Researcher: The target is the biotin-binding subunit of a carboxyl transferase from Fervidicoccus fontis, or possibly one domain of it: MVVVTSKVPGKIVDILVKDGDEVKKNQVLLKIESMKMIIETRSPKDGKVEKIFVSKGDFVQKDKPLLEIS

The starting binder is a nanobody, numbered sequentially: QVQLQESGGGLVQAGESLRLSCAASGGTSSIGAMGWFRQAPGKEREFVASIEWDDGTTYAMDFVKGRFTISRDNSKNTLYLQMNSLKPEDTAVYYCAAARRDSILIGGEDADYWGQGTQVTVSS

Folding the sequences together gives this model.
């Protein structure tokens, strides 16, 4: 089980997966807007989305847990 | 030392697409991120997009959102920039850059290695 965290502070602008979805390594999971950039957060492995801790519109700090992959 | 070689630039009309490539060679195991910068005539070089080597996290400037896509081919140490819906304001020399591990490559000061650049010209 892997917890995916934010690399930068920013706003969640898109979540592309739901609880229970199967994902592949490098699949885009969500997008963060920070400092005029869009950051695409990707799955570190093949697996299943166990839980999503954030919602579109949330502001997150660096290292905030975003979701779990099993 | 790491060497970076860009290719794929050229002259195109507005609305067309180009795909830039950057091949990395020499000591590439030290690379933690690669990315693209551009410099238009009379302007400072600016960040366009980058990708982290290990986990694939991408960073892209808002001004290219929806039009440019950064990607890589790990088996060949090649970075790509797919540029769609090109506009005359995209005209610039595009530079490939790489940073050592533990750096987020989003500014010129983060880059440890640079290519020589490839010209992209978009005519109206």
């Amino acid at each position: 089980m892997v917890v995916v965290t934010s690399k930068v502070p920013g706003k969640i602008v898109d979540i592309l997966v739901k609880d229970g979805d199967e994902v592949k390594k490098n699949q885009v999971l969500l997008k963060i807007e920070s400092m005029k950039m869009i950051i695409e957060t990707r799955s570190p492995k093949d697996g299943k989305v166990e839980k999503i801790f954030v919602s579109k519109g949330d502001f997150v700090q660096k290292d905030k847990p975003l979701l779990e992959i099993s | 030392q790491v060497q970076l070689q860009e290719s794929g630039g050229g002259l195109v009309q507005a609305g067309e697409s180009l795909r830039l490539s950057c091949a990395a060679s020499g000591g590439t195991s030290s690379i933690g991120a690669m990315g693209w910068f551009r410099q238009a005539p009379g302007k400072e070089r600016e960040f366009v997009a980058s990708i982290e080597w290990d986990d694939g996290t991408t960073y892209a400037m808002d001004f290219v959102k929806g039009r440019f896509t950064i990607s890589r081919d790990n088996s060949k140490n090649t970075l790509y920039l797919q540029m769609n819906s090109l506009k005359p304001e995209d005209t610039a020399v595009y530079y490939c850059a790489a940073a050592r591990r533990d750096s987020i490559l989003i500014g010129g000061e983060d880059a440890d290695y640079w290519g020589q650049g490839t010209q992209v010209t978009v005519s109206s």

How does it sit?

Modeller: Its CDR2 and adjoining framework run alongside a target strand. Binder T58, A60 and D62 pair backbones with target E40, I38 and K36. Binder F47, M61 and CDR3's I106 surround target M37, while binder E52 and D55 form salt bridges with target K7. Residues we name from 47 upward are the binder's, and lower ones are the target's. Structures and binding effects alike are computed, with none tested by experiment. Each mutant is compared with the reference, the best design so far.

Researcher: T58 hydrogen-bonds to E40 beyond their backbone pairing, and I106 rests against M37. In which direction does T58V plus I106G, or T58→V + I106→G, push predicted binding?

Modeller: Sharply downward. No reliable placement emerges. Valine lacks threonine's hydroxyl and glycine offers M37 no side chain, so either could be responsible.

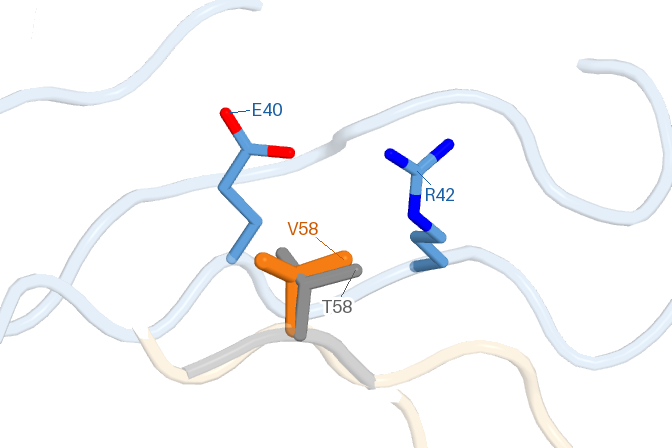
T58→V overlaid near E40 and R42, with old side chains gray, new ones orange and target residues blue. Dashes in these pictures mark polar contacts in a single prediction; the description keeps to bonds found in a majority of the models.

Researcher: Y59 lies against I39. What's the predicted effect of T58→V + Y59→M?

Modeller: Negative, strongly. V58 keeps the backbone pairing and M59 still meets I39, but the extra hydrogen bond to E40 and E52's salt bridge disappear. Those polar losses may explain it.

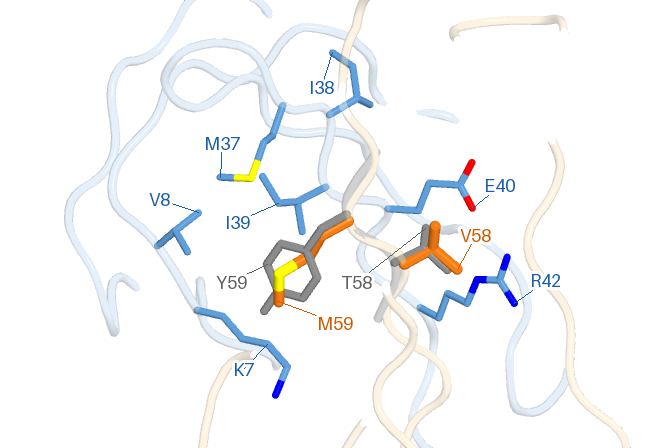
T58→V + Y59→M near I39 and E40.

Researcher: With D55→L + Y59→M, at the K7 salt bridge and the I39 contact, would the modelled complex be more or less stable?

Modeller: Much less stable, and its geometry is uncertain. Leucine cannot pair with lysine's charge, though the methionine may also contribute.

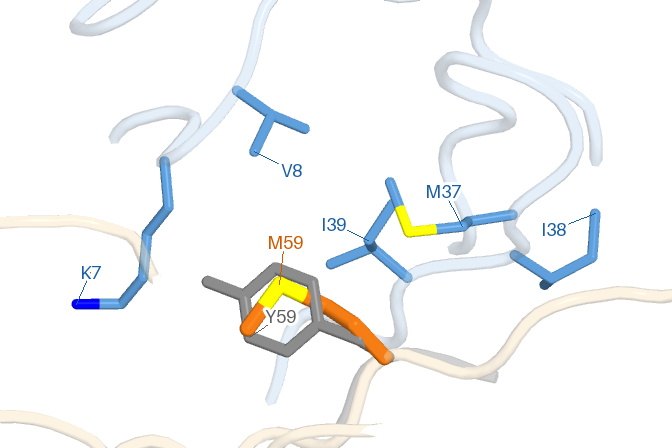
Y59→M near M37 and I39.

Researcher: Both E52 and D55 pair with K7. Which way does E52→R + D55→N move expected binding?

Modeller: Far downward, with no dependable docking. Both negative charges go and a positive one arrives, which probably repels K7.

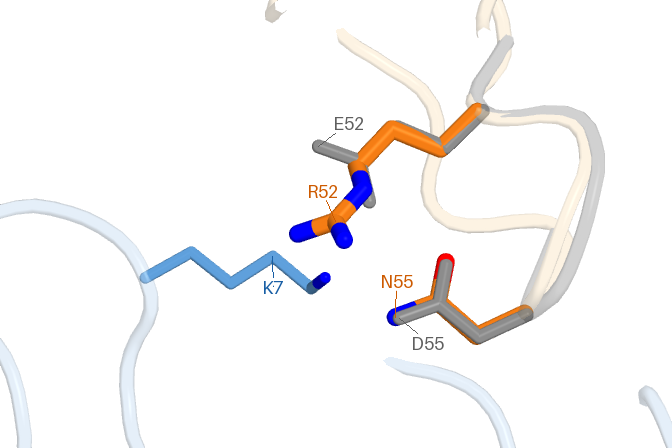
E52→R + D55→N overlaid near K7.

Researcher: T58 bonds to E40, while CDR3's I104 only grazes K7 and V8. What's the computed effect of T58→L + I104→Y?

Modeller: Strongly negative. The binder finds no clear position. Leucine also lacks the hydroxyl, and the bulkier tyrosine's share is unknown.

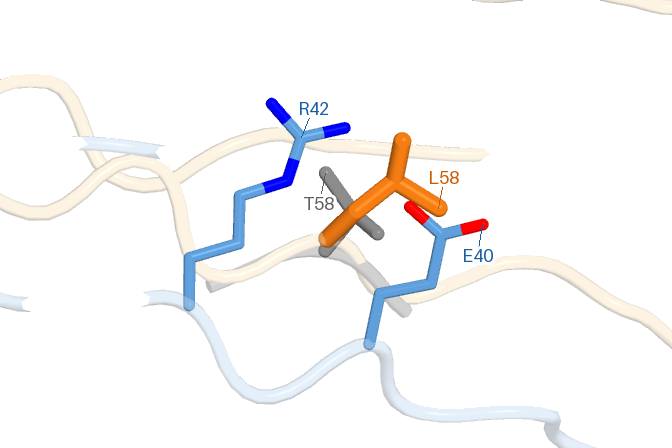
T58→L near E40 and R42.

Researcher: Would T58→Y + Y59→Q, at the residues facing E40 and I39, make the predicted complex more or less stable?

Modeller: Far less stable, without a trustworthy arrangement. Tyrosine's hydroxyl sits much farther from the backbone than threonine's, and polar glutamine is probably a poor partner for I39.

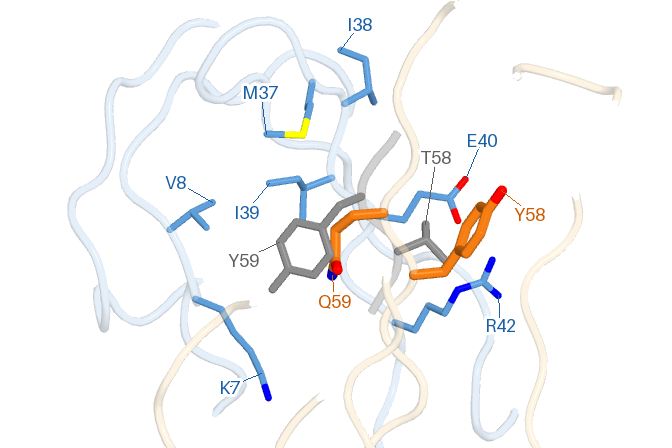
T58→Y + Y59→Q near I39 and E40.

Researcher: At those same contacts, where does T58→V + Y59→K push modelled binding?

Modeller: Steeply downward, and the placement is unresolved. Besides the missing hydroxyl, lysine would bring positive charge to a nonpolar patch near K7.

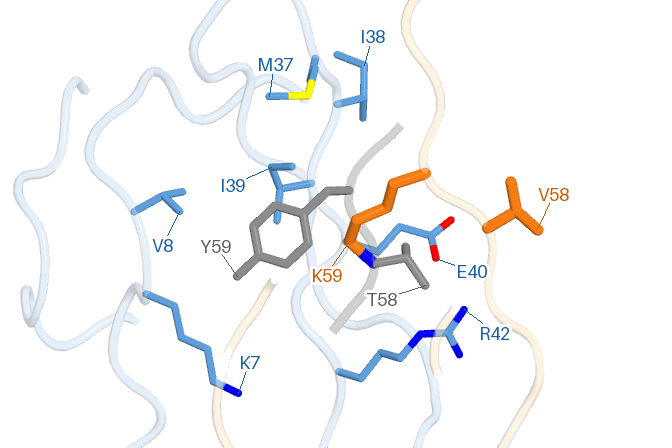
T58→V + Y59→K near K7, I39 and E40.

Researcher: G107 in CDR3 has no lasting target contact. What's the predicted effect of T58→V + G107→D?

Modeller: Negative, though less severely. V58 pairs backbones with E40 but loses the additional hydrogen bond, and G56 loses its backbone bond to R42. D107 makes no lasting contact either, which points toward valine, although aspartate could disturb the loop.

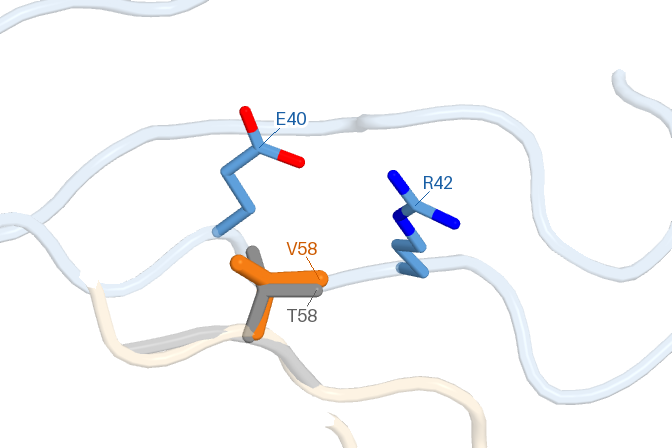
T58→V near E40 and R42.

Researcher: G56 bonds to R42 through its backbone, and I106 touches M37. With G56→A + I106→V, is the computed complex more or less stable?

Modeller: More stable, so this becomes the reference. A56 keeps the R42 bond and adds contact with N26, while V106 still reaches M37. Alanine may also stiffen CDR2, but the two changes share the credit.

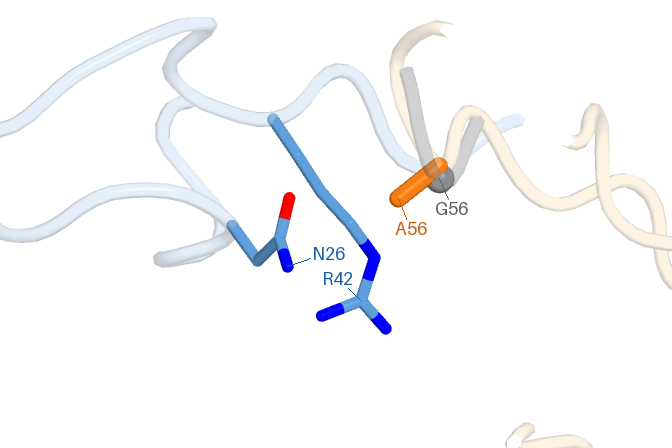
G56→A near N26 and R42.

Researcher: T57 brushes K7, I39 and E40, and Y59 leans on I39. In which direction does T57→D + Y59→S push expected binding?

Modeller: Far downward, with no convincing fit. Serine probably leaves I39 uncovered, and aspartate could be repelled by E40.

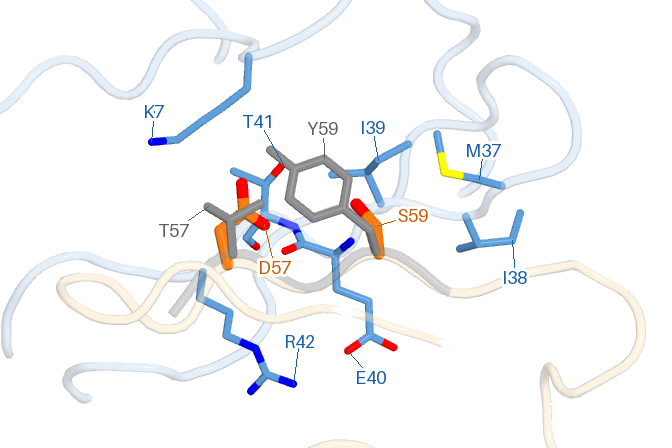
T57→D + Y59→S overlaid near K7, I39 and E40.

Researcher: A56 meets N26 and R42, and V106 meets M37. What's the modelled effect of A56→G + V106→L?

Modeller: Strongly negative, leaving the docking unsettled. Glycine gives up the methyl group, but the starting design docked with glycine, so I suspect leucine's shape fits poorly beside M37.

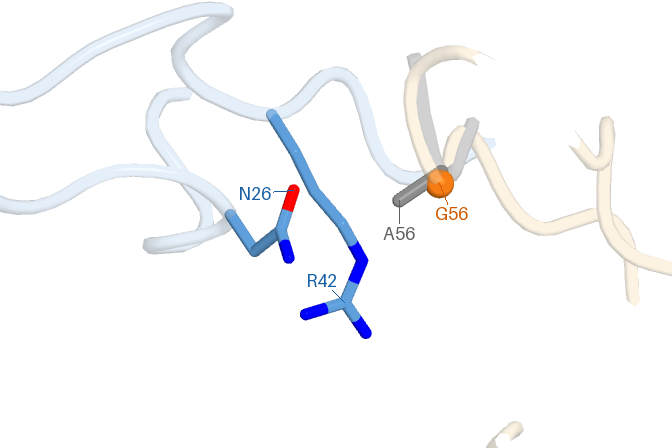
A56→G overlaid near N26 and R42.

Researcher: E52 pairs with K7, and T58 with E40. Would E52→W + T58→V leave the predicted complex more or less stable?

Modeller: Much less stable, with no credible orientation. Tryptophan may crowd K7, but every V58 mutant so far has fared poorly, so we cannot single it out.

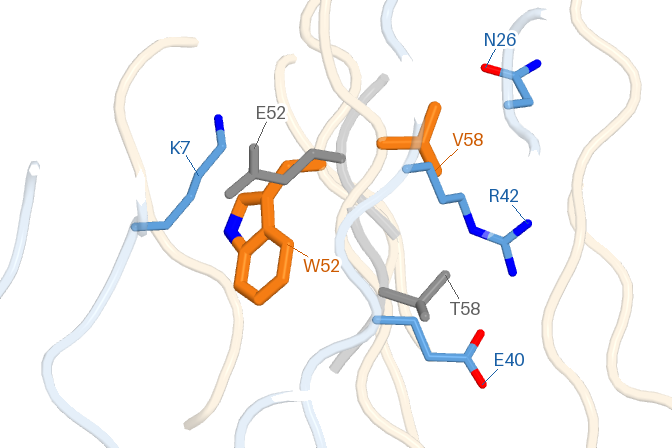
E52→W + T58→V overlaid near K7 and E40.

Researcher: Which way does A56→Y + T57→K move computed binding, given A56's contacts with N26 and R42 and T57's slight ones around K7?

Modeller: Sharply downward. The binder has no well-defined position. Tyrosine may be too large there, and lysine could repel K7.

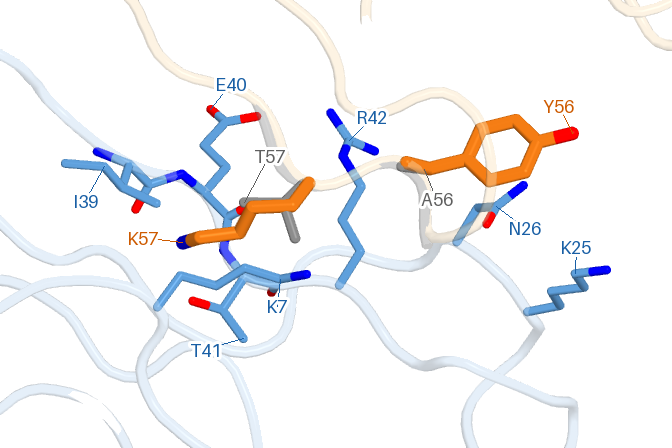
A56→Y + T57→K overlaid near K7, N26 and R42.

Researcher: What's the expected effect of T57→I + V106→M, at that lightly touching threonine and the valine against M37?

Modeller: Strongly negative. I57 settles against K7 and M106 still touches M37, but A56 loses its bond to R42. The larger side chains may nudge CDR2 out of place.

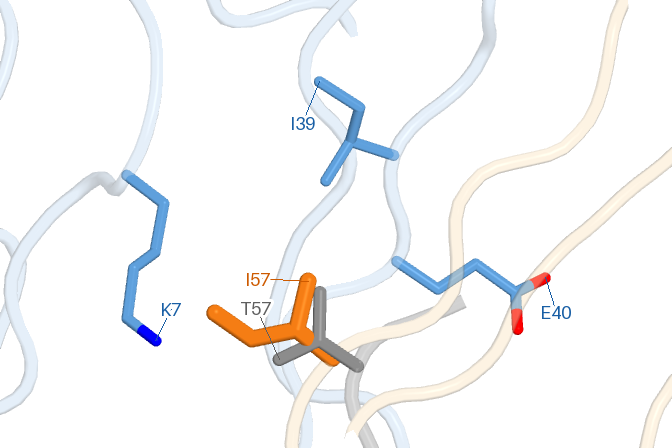
T57→I near K7, I39 and E40.

Researcher: E52 both lies against K7 and pairs with its charge, and Y59 covers I39. With E52→L + Y59→F, is the modelled complex more or less stable?

Modeller: More stable, and this is the new reference, retaining A56 and V106. L52 gives up the salt bridge but stays against K7, probably along its hydrocarbon stem, while D55 still pairs with the charge. F59 touches M37 as well as I39. A more nonpolar surface seems to suit this patch, though neither change is isolated.

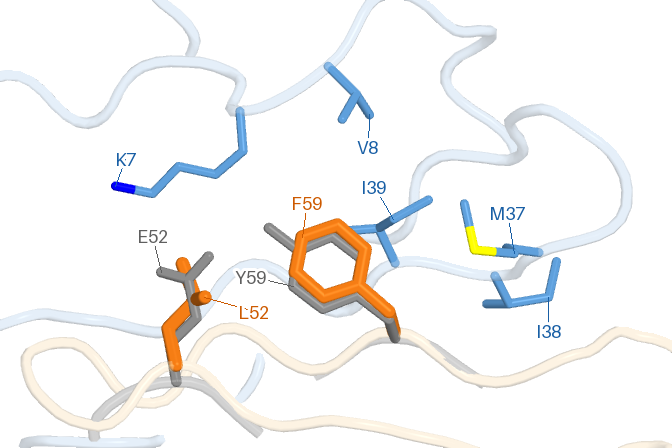
E52→L + Y59→F near K7, M37 and I39.

Researcher: With T58 bonded to E40 and F59 against M37 and I39, where does T58→V + F59→Y push predicted binding?

Modeller: Far downward. Y59 touches both of those residues, and V58 keeps the backbone pairing but loses the other bond to E40. Tyrosine was tolerated in earlier references, so valine is the likelier cause.

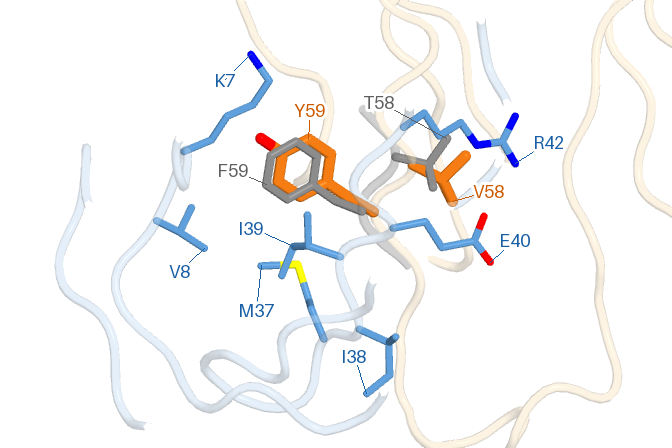
T58→V + F59→Y near M37, I39 and E40.

Researcher: D55 bridges to K7, and T57 now rests against it too. What's the computed effect of D55→Y + T57→H?

Modeller: Strongly negative. Y55 meets N26, while H57 bonds to T5's backbone and touches K7, I39 and T41. A56's bond with R42 becomes a backbone pairing. These gains apparently cannot replace K7's remaining salt bridge.

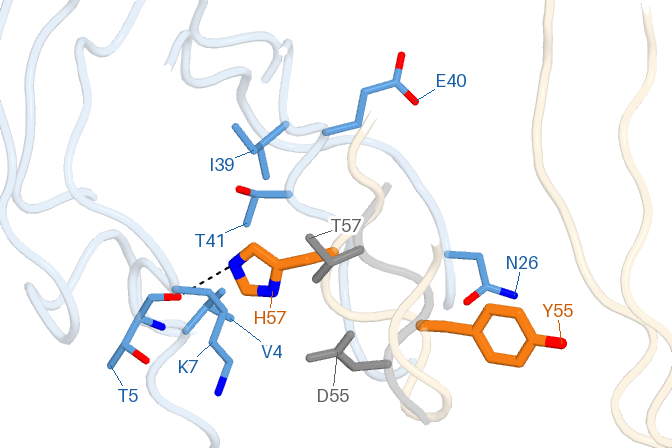
D55→Y + T57→H near T5, K7 and N26.

Researcher: Would T58→N + F59→M, replacing the E40 partner and the ring against M37 and I39, make the predicted complex more or less stable?

Modeller: Much less stable, and the binder slides along the strand. N58 now pairs with R42 and bonds to N26 and S43, while A60 moves from I38 to E40. M59 meets S6, K7 and I39, A56 trades R42 for T5, and D54 takes over K7 from D55. The shifted alignment presumably fits less well, despite its new bonds.

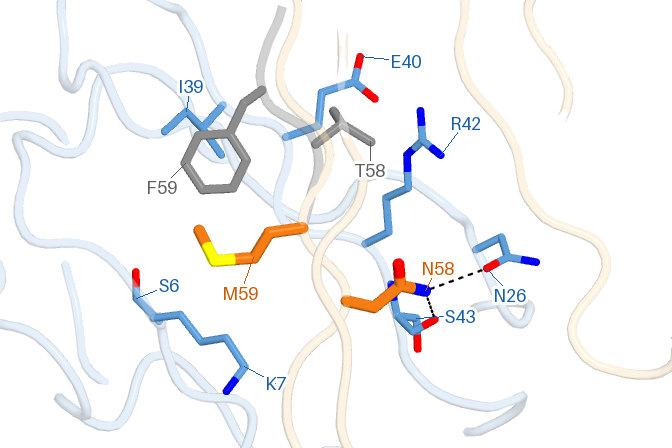
T58→N + F59→M near K7, E40 and R42, with the old binder overlaid on the new pose.

Researcher: D55 pairs with K7, and I104 just skims V8. In which direction does D55→N + I104→T push expected binding?

Modeller: Steeply downward, with no reliable placement. Asparagine keeps aspartate's size but drops its charge, which suggests that the charge matters, though threonine could contribute.

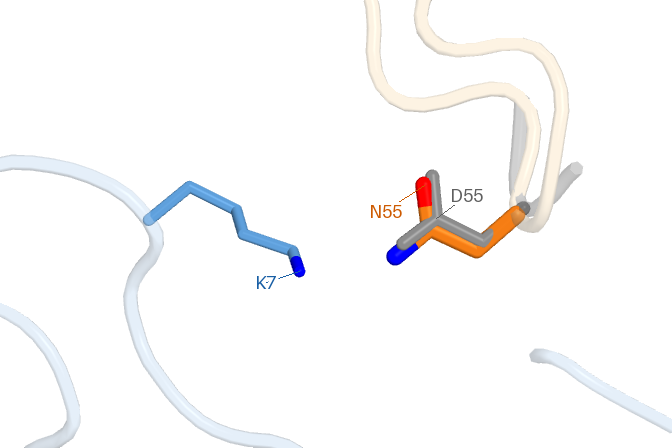
D55→N near K7.

Researcher: Which design comes out best overall?

Modeller: The one carrying E52→L + G56→A + Y59→F + I106→V: QVQLQESGGGLVQAGESLRLSCAASGGTSSIGAMGWFRQAPGKEREFVASILWDDATTFAMDFVKGRFTISRDNSKNTLYLQMNSLKPEDTAVYYCAAARRDSILVGGEDADYWGQGTQVTVSS

It is predicted to bind better than the start, with a confidently modelled interface.

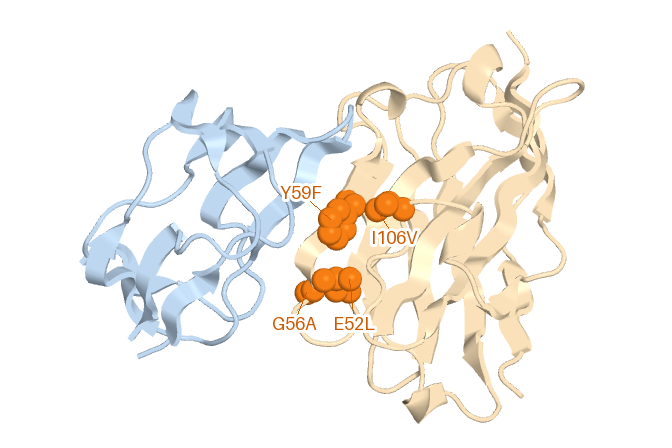
The final complex, with the target pale blue, the binder pale orange and changed side chains as orange spheres.

Researcher: What does this target want from a binder?

Modeller: The predictions favor backbone pairing of binder positions 58, 60 and 62 with target E40, I38 and K36, with threonine at 58 adding a hydrogen bond to E40. They favor a nonpolar surface around M37 and I39, made of F47, F59, M61 and a compact valine at 106. K7 appears to want aspartate at 55 for its charge, with leucine at 52 and threonine at 57 alongside. A small alanine suits 56, whose backbone bonds to R42.

They argue against replacing T58 or D55, putting positive charge near K7, using polar or flexible side chains at 59, and adding bulk at 56 or 57. Because the changes come in pairs, these individual preferences remain inferences.